# Reading side-chain changes in a minibinder against AlpA

The target is the DNA-binding transcriptional regulator AlpA from Comamonadaceae, possibly a single domain of it: MKRKEEAQIKEDQPMPSPTMPRLLTLEQVLELTTISRSTWYRGVKARVYPQAVKISARRRAWREDQIARLVA

The starting minibinder has 80 residues: PHITDDQFQRAGDDALRNLVEKYGRGALNLSFDTMKREFLAVLRRDHPGISEASLKDLIDAYFDAYPEDVMETLREIVNQ

Modelled complex:
């Protein structure tokens, strides 16, 4: 059932209830944090930024709750 | 100048495929510097509006953060 969520829908919807943390794409992370892609990678290497969850061989995502802690 | 993650990953895949096409299984023994040069060549071709310095910076940061993903992708291509 949950594989049917549209990526576009997630961007427009408020969080209806605190059930499960959302996963954010790299593009969404960079937009929310205003950090450049290169700086993000360096922070990940340095363990200053959260480690990704690997979705597939070439796709990574970050937990929204971890990203929220980075933004003021 | 903007490059999306999809564009970057596609360019990286193209670069590694070029190396496997040229070297076969020998590509597994190439240095990261050789791989980075091919990444740069593909990205300069496909994104001429982005400065070389910016592309090198991005490539270096990516290889530092995810060297094992680079090798995983290379192995996948070699074994196709």
């Amino acid at each position: 059932m949950k594989r049917k969520e549209e990526a576009q829908i997630k961007e427009d919807q408020p969080m209806p209830s605190p059930t499960m943390p959302r996963l954010l794409t790299l593009e969404q992370v960079l937009e929310l944090t205003t950090i450049s892609r290169s700086t993000w990678y360096r922070g990940v290497k340095a363990r200053v930024y959260p480690q990704a969850v690997k979705i597939s061989a070439r796709r990574r995502a970050w937990r929204e709750d971890q990203i929220a802690r980075l933004v003021a | 100048p903007h490059i999306t993650d999809d564009q970057f990953q596609r360019a990286g895949d193209d670069a590694l495929r070029n190396l496997v096409e040229k070297y076969g299984r020998g590509a597994l023994n190439l240095s990261f510097d050789t791989m980075k040069r091919e990444f740069l060549a593909v990205l300069r071709r496909d994104h001429p509006g982005i400065s070389e310095a910016s592309l090198k910076d991005l490539i270096d940061a990516y290889f530092d953060a995810y060297p094992e993903d680079v090798m995983e992708t290379l192995r996948e291509i070699v074994n196709q």

The site on the target is rich in positive charge. Its helices supply Leu26, Glu27, Arg37, Ser38, Tyr41 and Arg42, while strands and loops supply Lys54, Ala57, Arg58, Arg59 and Arg60. The binder meets it mainly with helices 1, 4 and 5.

Every structure and outcome here comes from computation, not measurement. Each mutant is built from and compared with the reference, the best design so far. Changes always refer to binder residues.

## Tyrosine 66 to alanine, aspartate 69 to serine

What follows from shrinking these side chains, in a loop and helix 5?

Prediction: Binding is predicted to diminish sharply. Tyr66 lay against the target's Tyr41 and Arg60, and Asp69 formed salt bridges with its Lys54 and Arg60. The mutant cannot be placed reliably, and losing either the ring or the charge could be responsible.

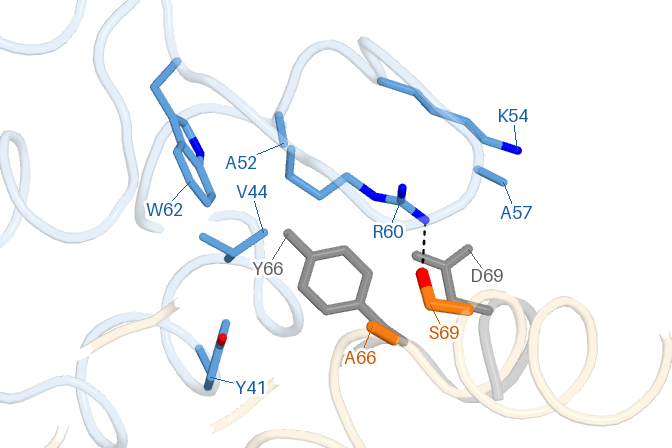
Tyrosine 66 to alanine and aspartate 69 to serine near target Tyr41, Lys54 and Arg60, with old side chains gray, new ones orange and target residues blue. Dashes in these pictures mark polar contacts in a single prediction; a bond that most other predictions lack is treated as absent in the text.

## Glutamine 9 to methionine, aspartate 46 to lysine

How does a nonpolar residue in helix 1 fare alongside a charge reversal in helix 3?

Prediction: The pair is predicted to boost binding and enters the reference. Met9, like glutamine, only grazes target Tyr41, Arg58 and Arg60, and position 46 has no lasting contact either way. Elsewhere, binder Asp5 gains packing against target Glu27, and binder Asp69 against target Ala57. Neither change can be credited alone.

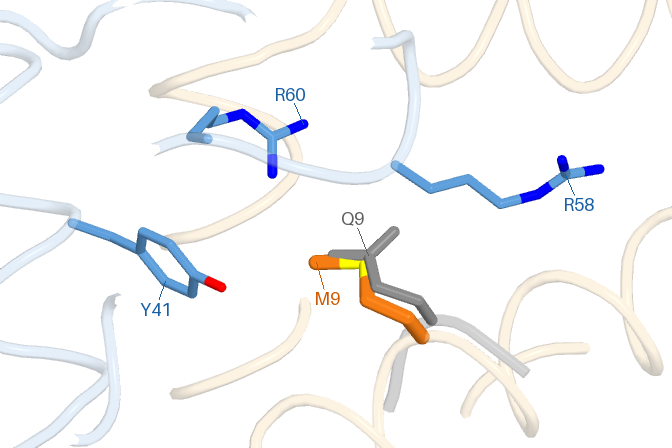
Glutamine 9 to methionine beside target Tyr41, Arg58 and Arg60.

## Aspartate 5 to glutamate, tyrosine 66 to arginine

What do a longer acid in helix 1 and a positive loop residue do?

Prediction: They are predicted to diminish binding greatly, leaving no dependable model of the complex. Asp5 touched the target's Leu26, Glu27, Arg37 and Tyr41. Arginine at 66 replaces the ring beside target Tyr41 and Arg60 and might repel the latter, though this pair cannot show that.

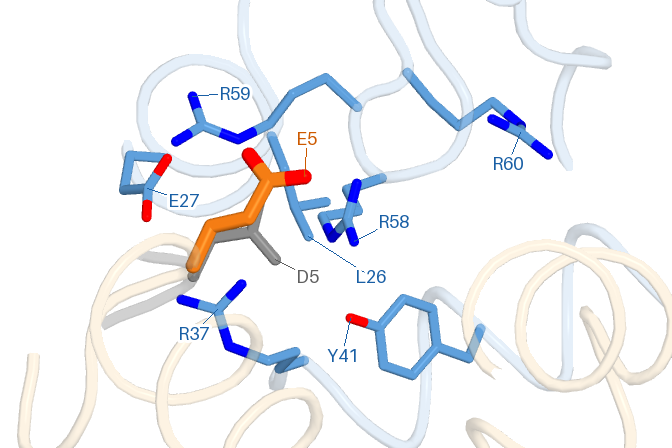
Aspartate 5 to glutamate near target Leu26, Glu27 and Arg37.

## Threonine 4 to lysine, leucine 58 to tyrosine

What comes of a charge in the opening loop and a ring in helix 4?

Prediction: A steep fall in binding is predicted, and the binder's placement becomes uncertain. Thr4 only brushed target Glu27 and Arg37, whereas Leu58 nestled against target Arg37, Ser38 and Tyr41. Tyrosine may crowd that spot, or lysine may be unwelcome near an arginine.

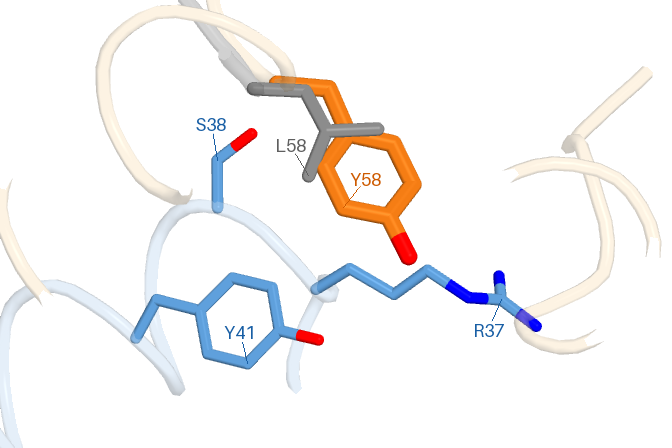
Leucine 58 to tyrosine beside target Arg37, Ser38 and Tyr41.

## Threonine 4 to valine, aspartate 69 to glutamine

How does the binder respond to losing a loop hydroxyl and a helix 5 charge?

Prediction: Binding is expected to diminish greatly, with no reliable arrangement found. Thr4 made little contact, but Asp69 paired with target Lys54 and Arg60. Neutral glutamine cannot form those salt bridges, making it the likelier, though unproven, cause.

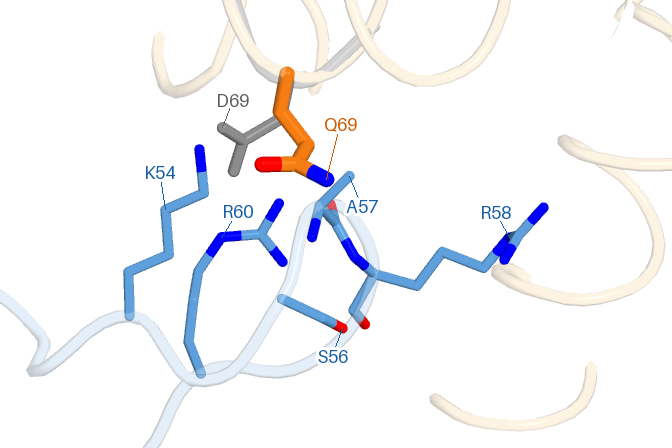
Aspartate 69 to glutamine, overlaid on the reference near target Lys54, Ala57 and Arg60.

## Glutamate 72 to phenylalanine

What happens when a ring replaces this helix 5 acid?

Prediction: The change is predicted to diminish binding. Phe72 keeps contact with target Ala57 and reaches target Arg58, but gives up the salt bridge to target Lys54. Binder Asp69 also loses touch with target Ala57, while binder Asp57 gains a backbone hydrogen bond with target Arg42. The gains apparently do not repay the lost charge pair.

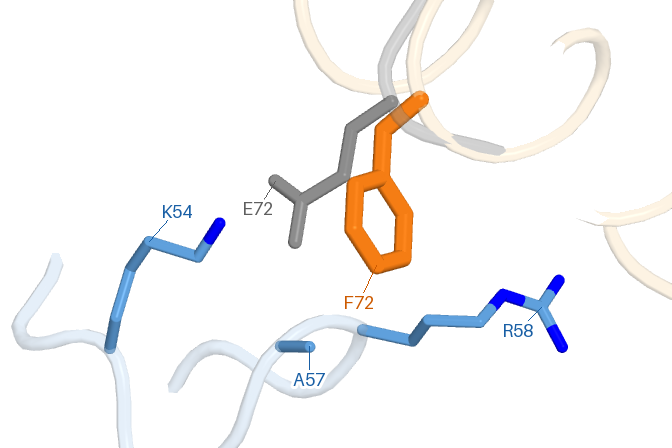
Glutamate 72 to phenylalanine near target Lys54, Ala57 and Arg58.

## Aspartate 5 to glutamate

What does the longer helix 1 acid do by itself?

Prediction: Alone, it is predicted to boost binding, and the reference adopts it. Glu5 keeps the packing on target Leu26 and the backbone hydrogen bond to target Glu27, but sheds aspartate's other contacts, including the salt bridge to target Arg37. A new bridge between binder Glu68 and target Arg60 may compensate. This result points to Arg66 as the problem in the earlier pairing.

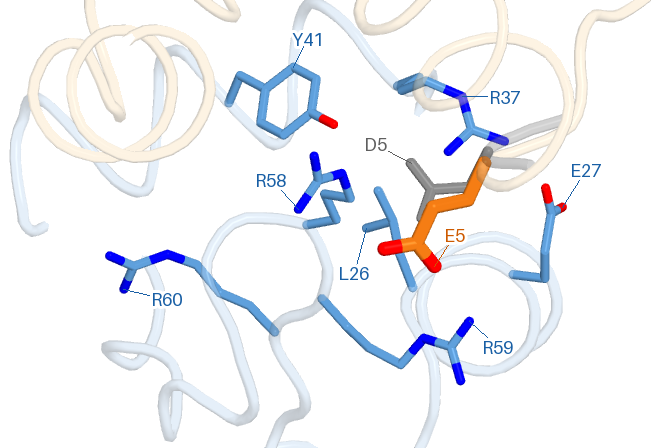
Aspartate 5 to glutamate among target Leu26, Glu27, Arg37 and Tyr41.

## Threonine 4 to serine, threonine 73 to isoleucine

What is the effect of trimming a loop residue and making helix 5 more hydrophobic?

Prediction: A boost in binding is predicted, so both changes carry forward. Ser4 stays peripheral. Ile73 rests against target Ala57 and Arg58, which threonine only skimmed, and binder Met9 now leans on that arginine too. Nonpolar cover for the arginine's long stem is a plausible reason, although isoleucine is not tested alone.

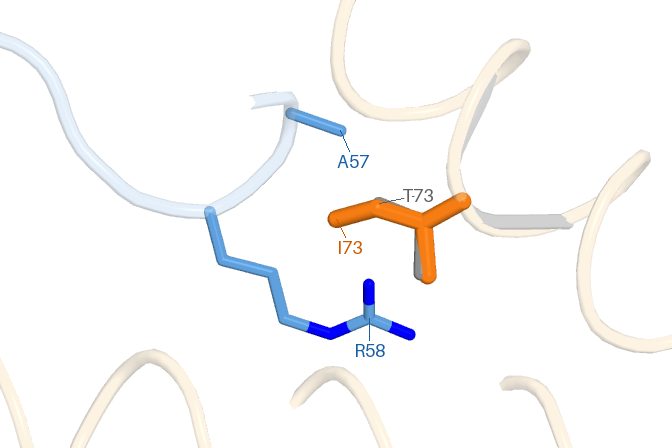
Threonine 73 to isoleucine beside target Ala57 and Arg58.

## Alanine 61 to phenylalanine, aspartate 69 to glutamate

How do larger side chains in helices 4 and 5 fare?

Prediction: Predicted binding diminishes severely, and no trustworthy complex emerges. Ala61 sat against target Ser38, Tyr41 and Arg42, where a ring probably lacks room. Glu69 keeps its charge, but its extra length could upset the pairing with target Lys54 and Arg60.

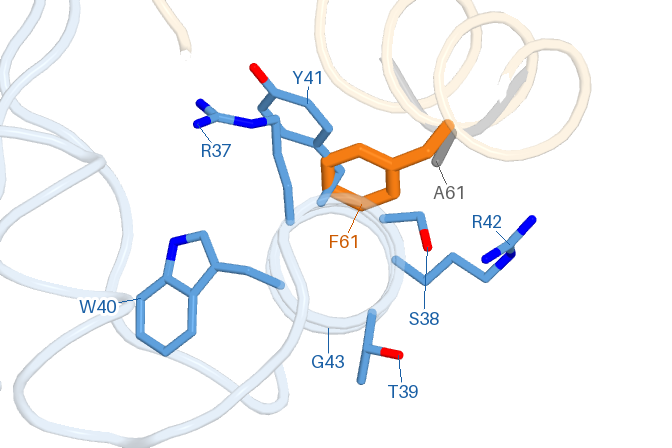
Alanine 61 to phenylalanine, overlaid on the reference near target Ser38, Tyr41 and Arg42.

## Isoleucine 3 to glutamate, aspartate 13 to glutamine

What if the opening loop gains a charge while helix 1 loses one?

Prediction: This mutant is predicted to diminish binding greatly and has no well-defined position on the target. Ile3 made a backbone hydrogen bond with target Arg37. Asp13 formed a salt bridge with target Arg58, which glutamine cannot reproduce.

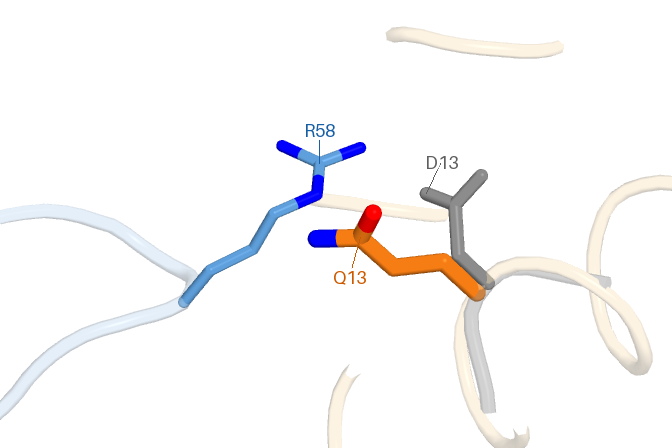
Aspartate 13 to glutamine, overlaid on the reference near target Arg58.

## Glutamate 5 to aspartate, tyrosine 62 to methionine

What results from restoring the shorter acid and removing a helix 4 ring?

Prediction: Together they are predicted to diminish binding. Asp5 regains its salt bridge to target Arg37, while binder Glu68 loses its own to target Arg60. Met62 touches target Tyr41, as tyrosine did. The reversal at position 5 could explain the decline, leaving methionine's effect unclear.

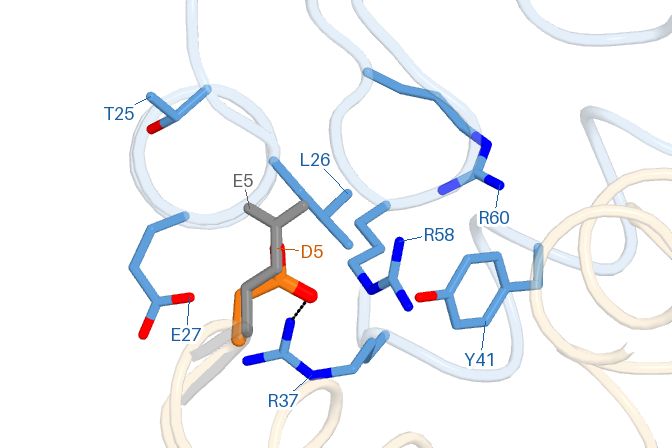
Glutamate 5 to aspartate near target Leu26, Glu27 and Arg37.

## Glutamate 5 to tryptophan, methionine 9 to leucine

How does helix 1 fare with a bulky ring and a branched side chain?

Prediction: A large loss of binding is predicted. Trp5 retains the backbone hydrogen bond to target Glu27 but no longer rests on target Leu26. Leu9 contacts target Arg58, as methionine did. Lost packing and charge at position 5 may matter, but the changes are not separated.

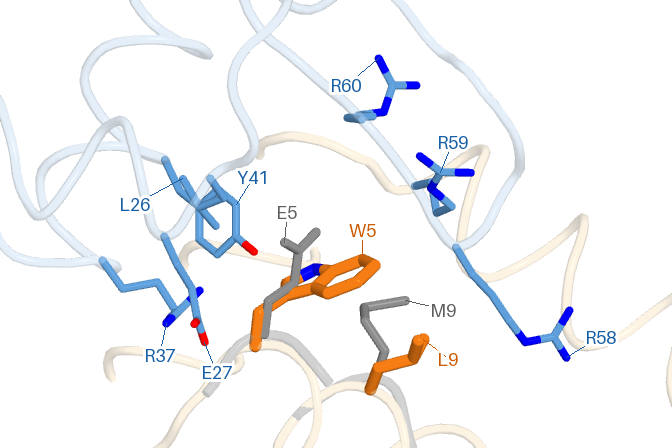
Glutamate 5 to tryptophan and methionine 9 to leucine near target Leu26, Glu27 and Arg58.

## Isoleucine 3 to glutamate

What does this loop change do alone?

Prediction: Binding is predicted to stay about level, so the reference stands. The backbone hydrogen bond to target Arg37 disappears, and Glu3 finds no lasting partner. That bond seems dispensable, which implicates Gln13 in the earlier double mutant.

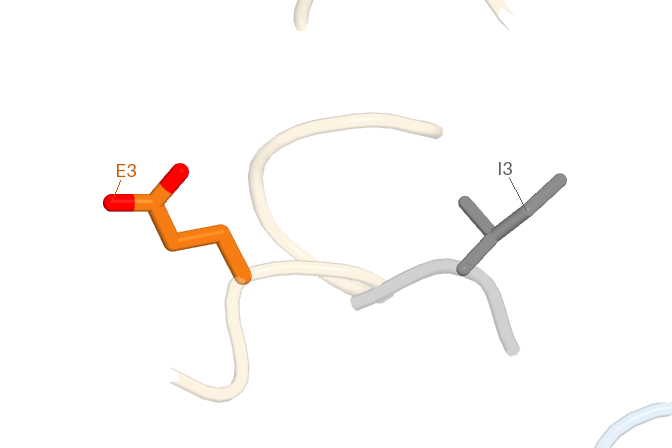
Isoleucine 3 to glutamate, with the old binder overlaid on the new pose and no target residue near enough to draw.

## Aspartate 13 to tryptophan

How does a large ring compare with this helix 1 acid?

Prediction: Tryptophan is predicted to diminish binding heavily. It lies against target Arg58 in place of the salt bridge. Binder Glu68 also loses its bridge to target Arg60, and binder Glu72 and Ile73 lose contact with target Ala57. Packing appears a poor substitute for charge here.

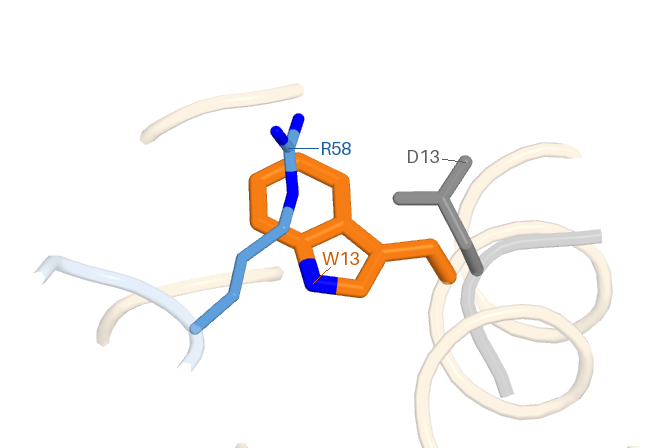
Aspartate 13 to tryptophan beside target Arg58.

## Arginine 10 to asparagine, asparagine 29 to lysine

What does moving a positive charge from helix 1 to helix 2 do?

Prediction: Predicted binding is essentially unchanged, and neither change is kept. Neither position holds a steady contact with the target, before or after.

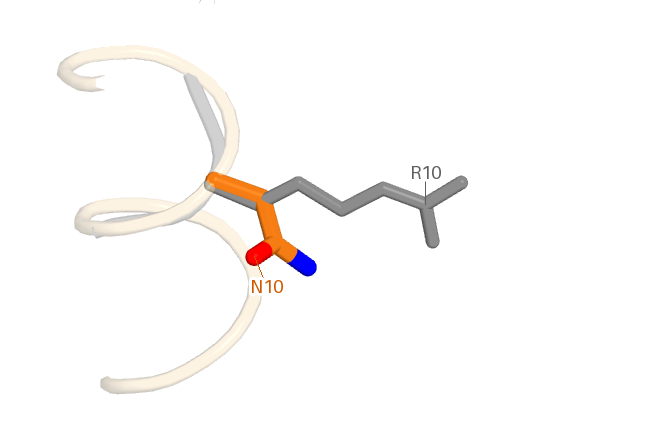
Arginine 10 to asparagine, with no target residue near enough to draw.

## Aspartate 13 to glutamate

What follows from lengthening this helix 1 acid?

Prediction: Binding is expected to hold steady, and the reference keeps aspartate. Glu13 preserves the salt bridge to target Arg58, and binder Arg17 no longer sits close to that like charge. Set beside glutamine and tryptophan, this suggests that charge matters more than length.

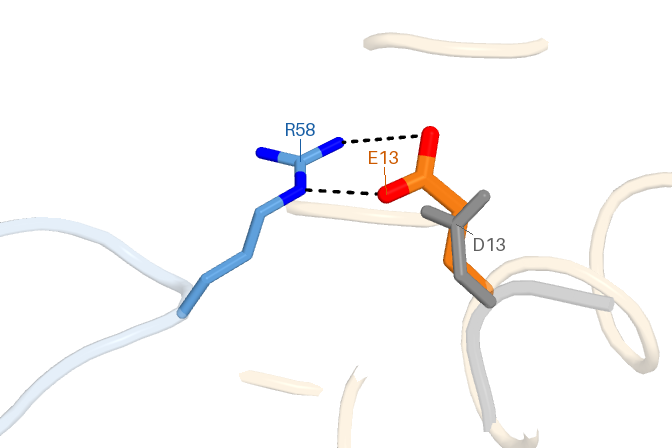
Aspartate 13 to glutamate beside target Arg58.

## What the target wants from a binder

The best design carries Ser4, Glu5, Met9, Lys46 and Ile73. Its complex is modelled with confidence, and it is predicted to bind far better than the start: PHISEDQFMRAGDDALRNLVEKYGRGALNLSFDTMKREFLAVLRRKHPGISEASLKDLIDAYFDAYPEDVMEILREIVNQ

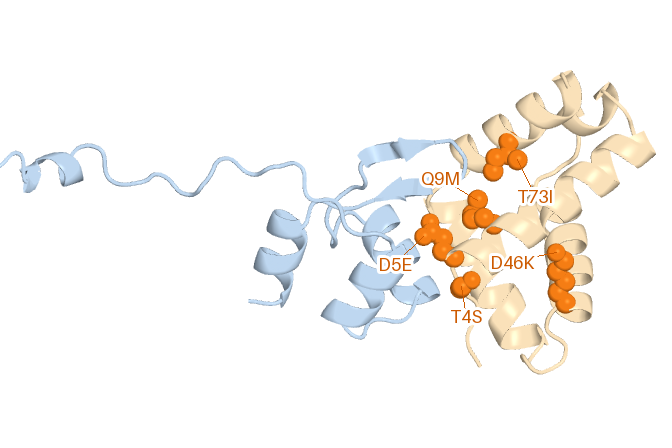
The final complex, with the target pale blue, the binder pale orange and side chains that differ from the start as orange spheres.

The predictions favor acids facing the target's positive residues: either aspartate or glutamate at binder position 13 for target Arg58, and binder Glu72 for target Lys54. Binder Asp69, bridging target Lys54 and Arg60, also looks worth keeping, although it is only ever changed in pairs. At binder position 5, glutamate is preferred to aspartate.

Around target Tyr41, the models favor keeping the binder's Leu58, small Ala61 and aromatic Tyr62 and Tyr66, again on evidence from paired changes. Nonpolar Met9 and Ile73 on the binder appear to suit target Arg58, while binder positions 3, 10 and 29 seem tolerant.

The predictions argue against trading the acids at binder positions 13 and 72 for rings, against arginine at 66 and, less certainly, against extra bulk at 5, 58 or 61.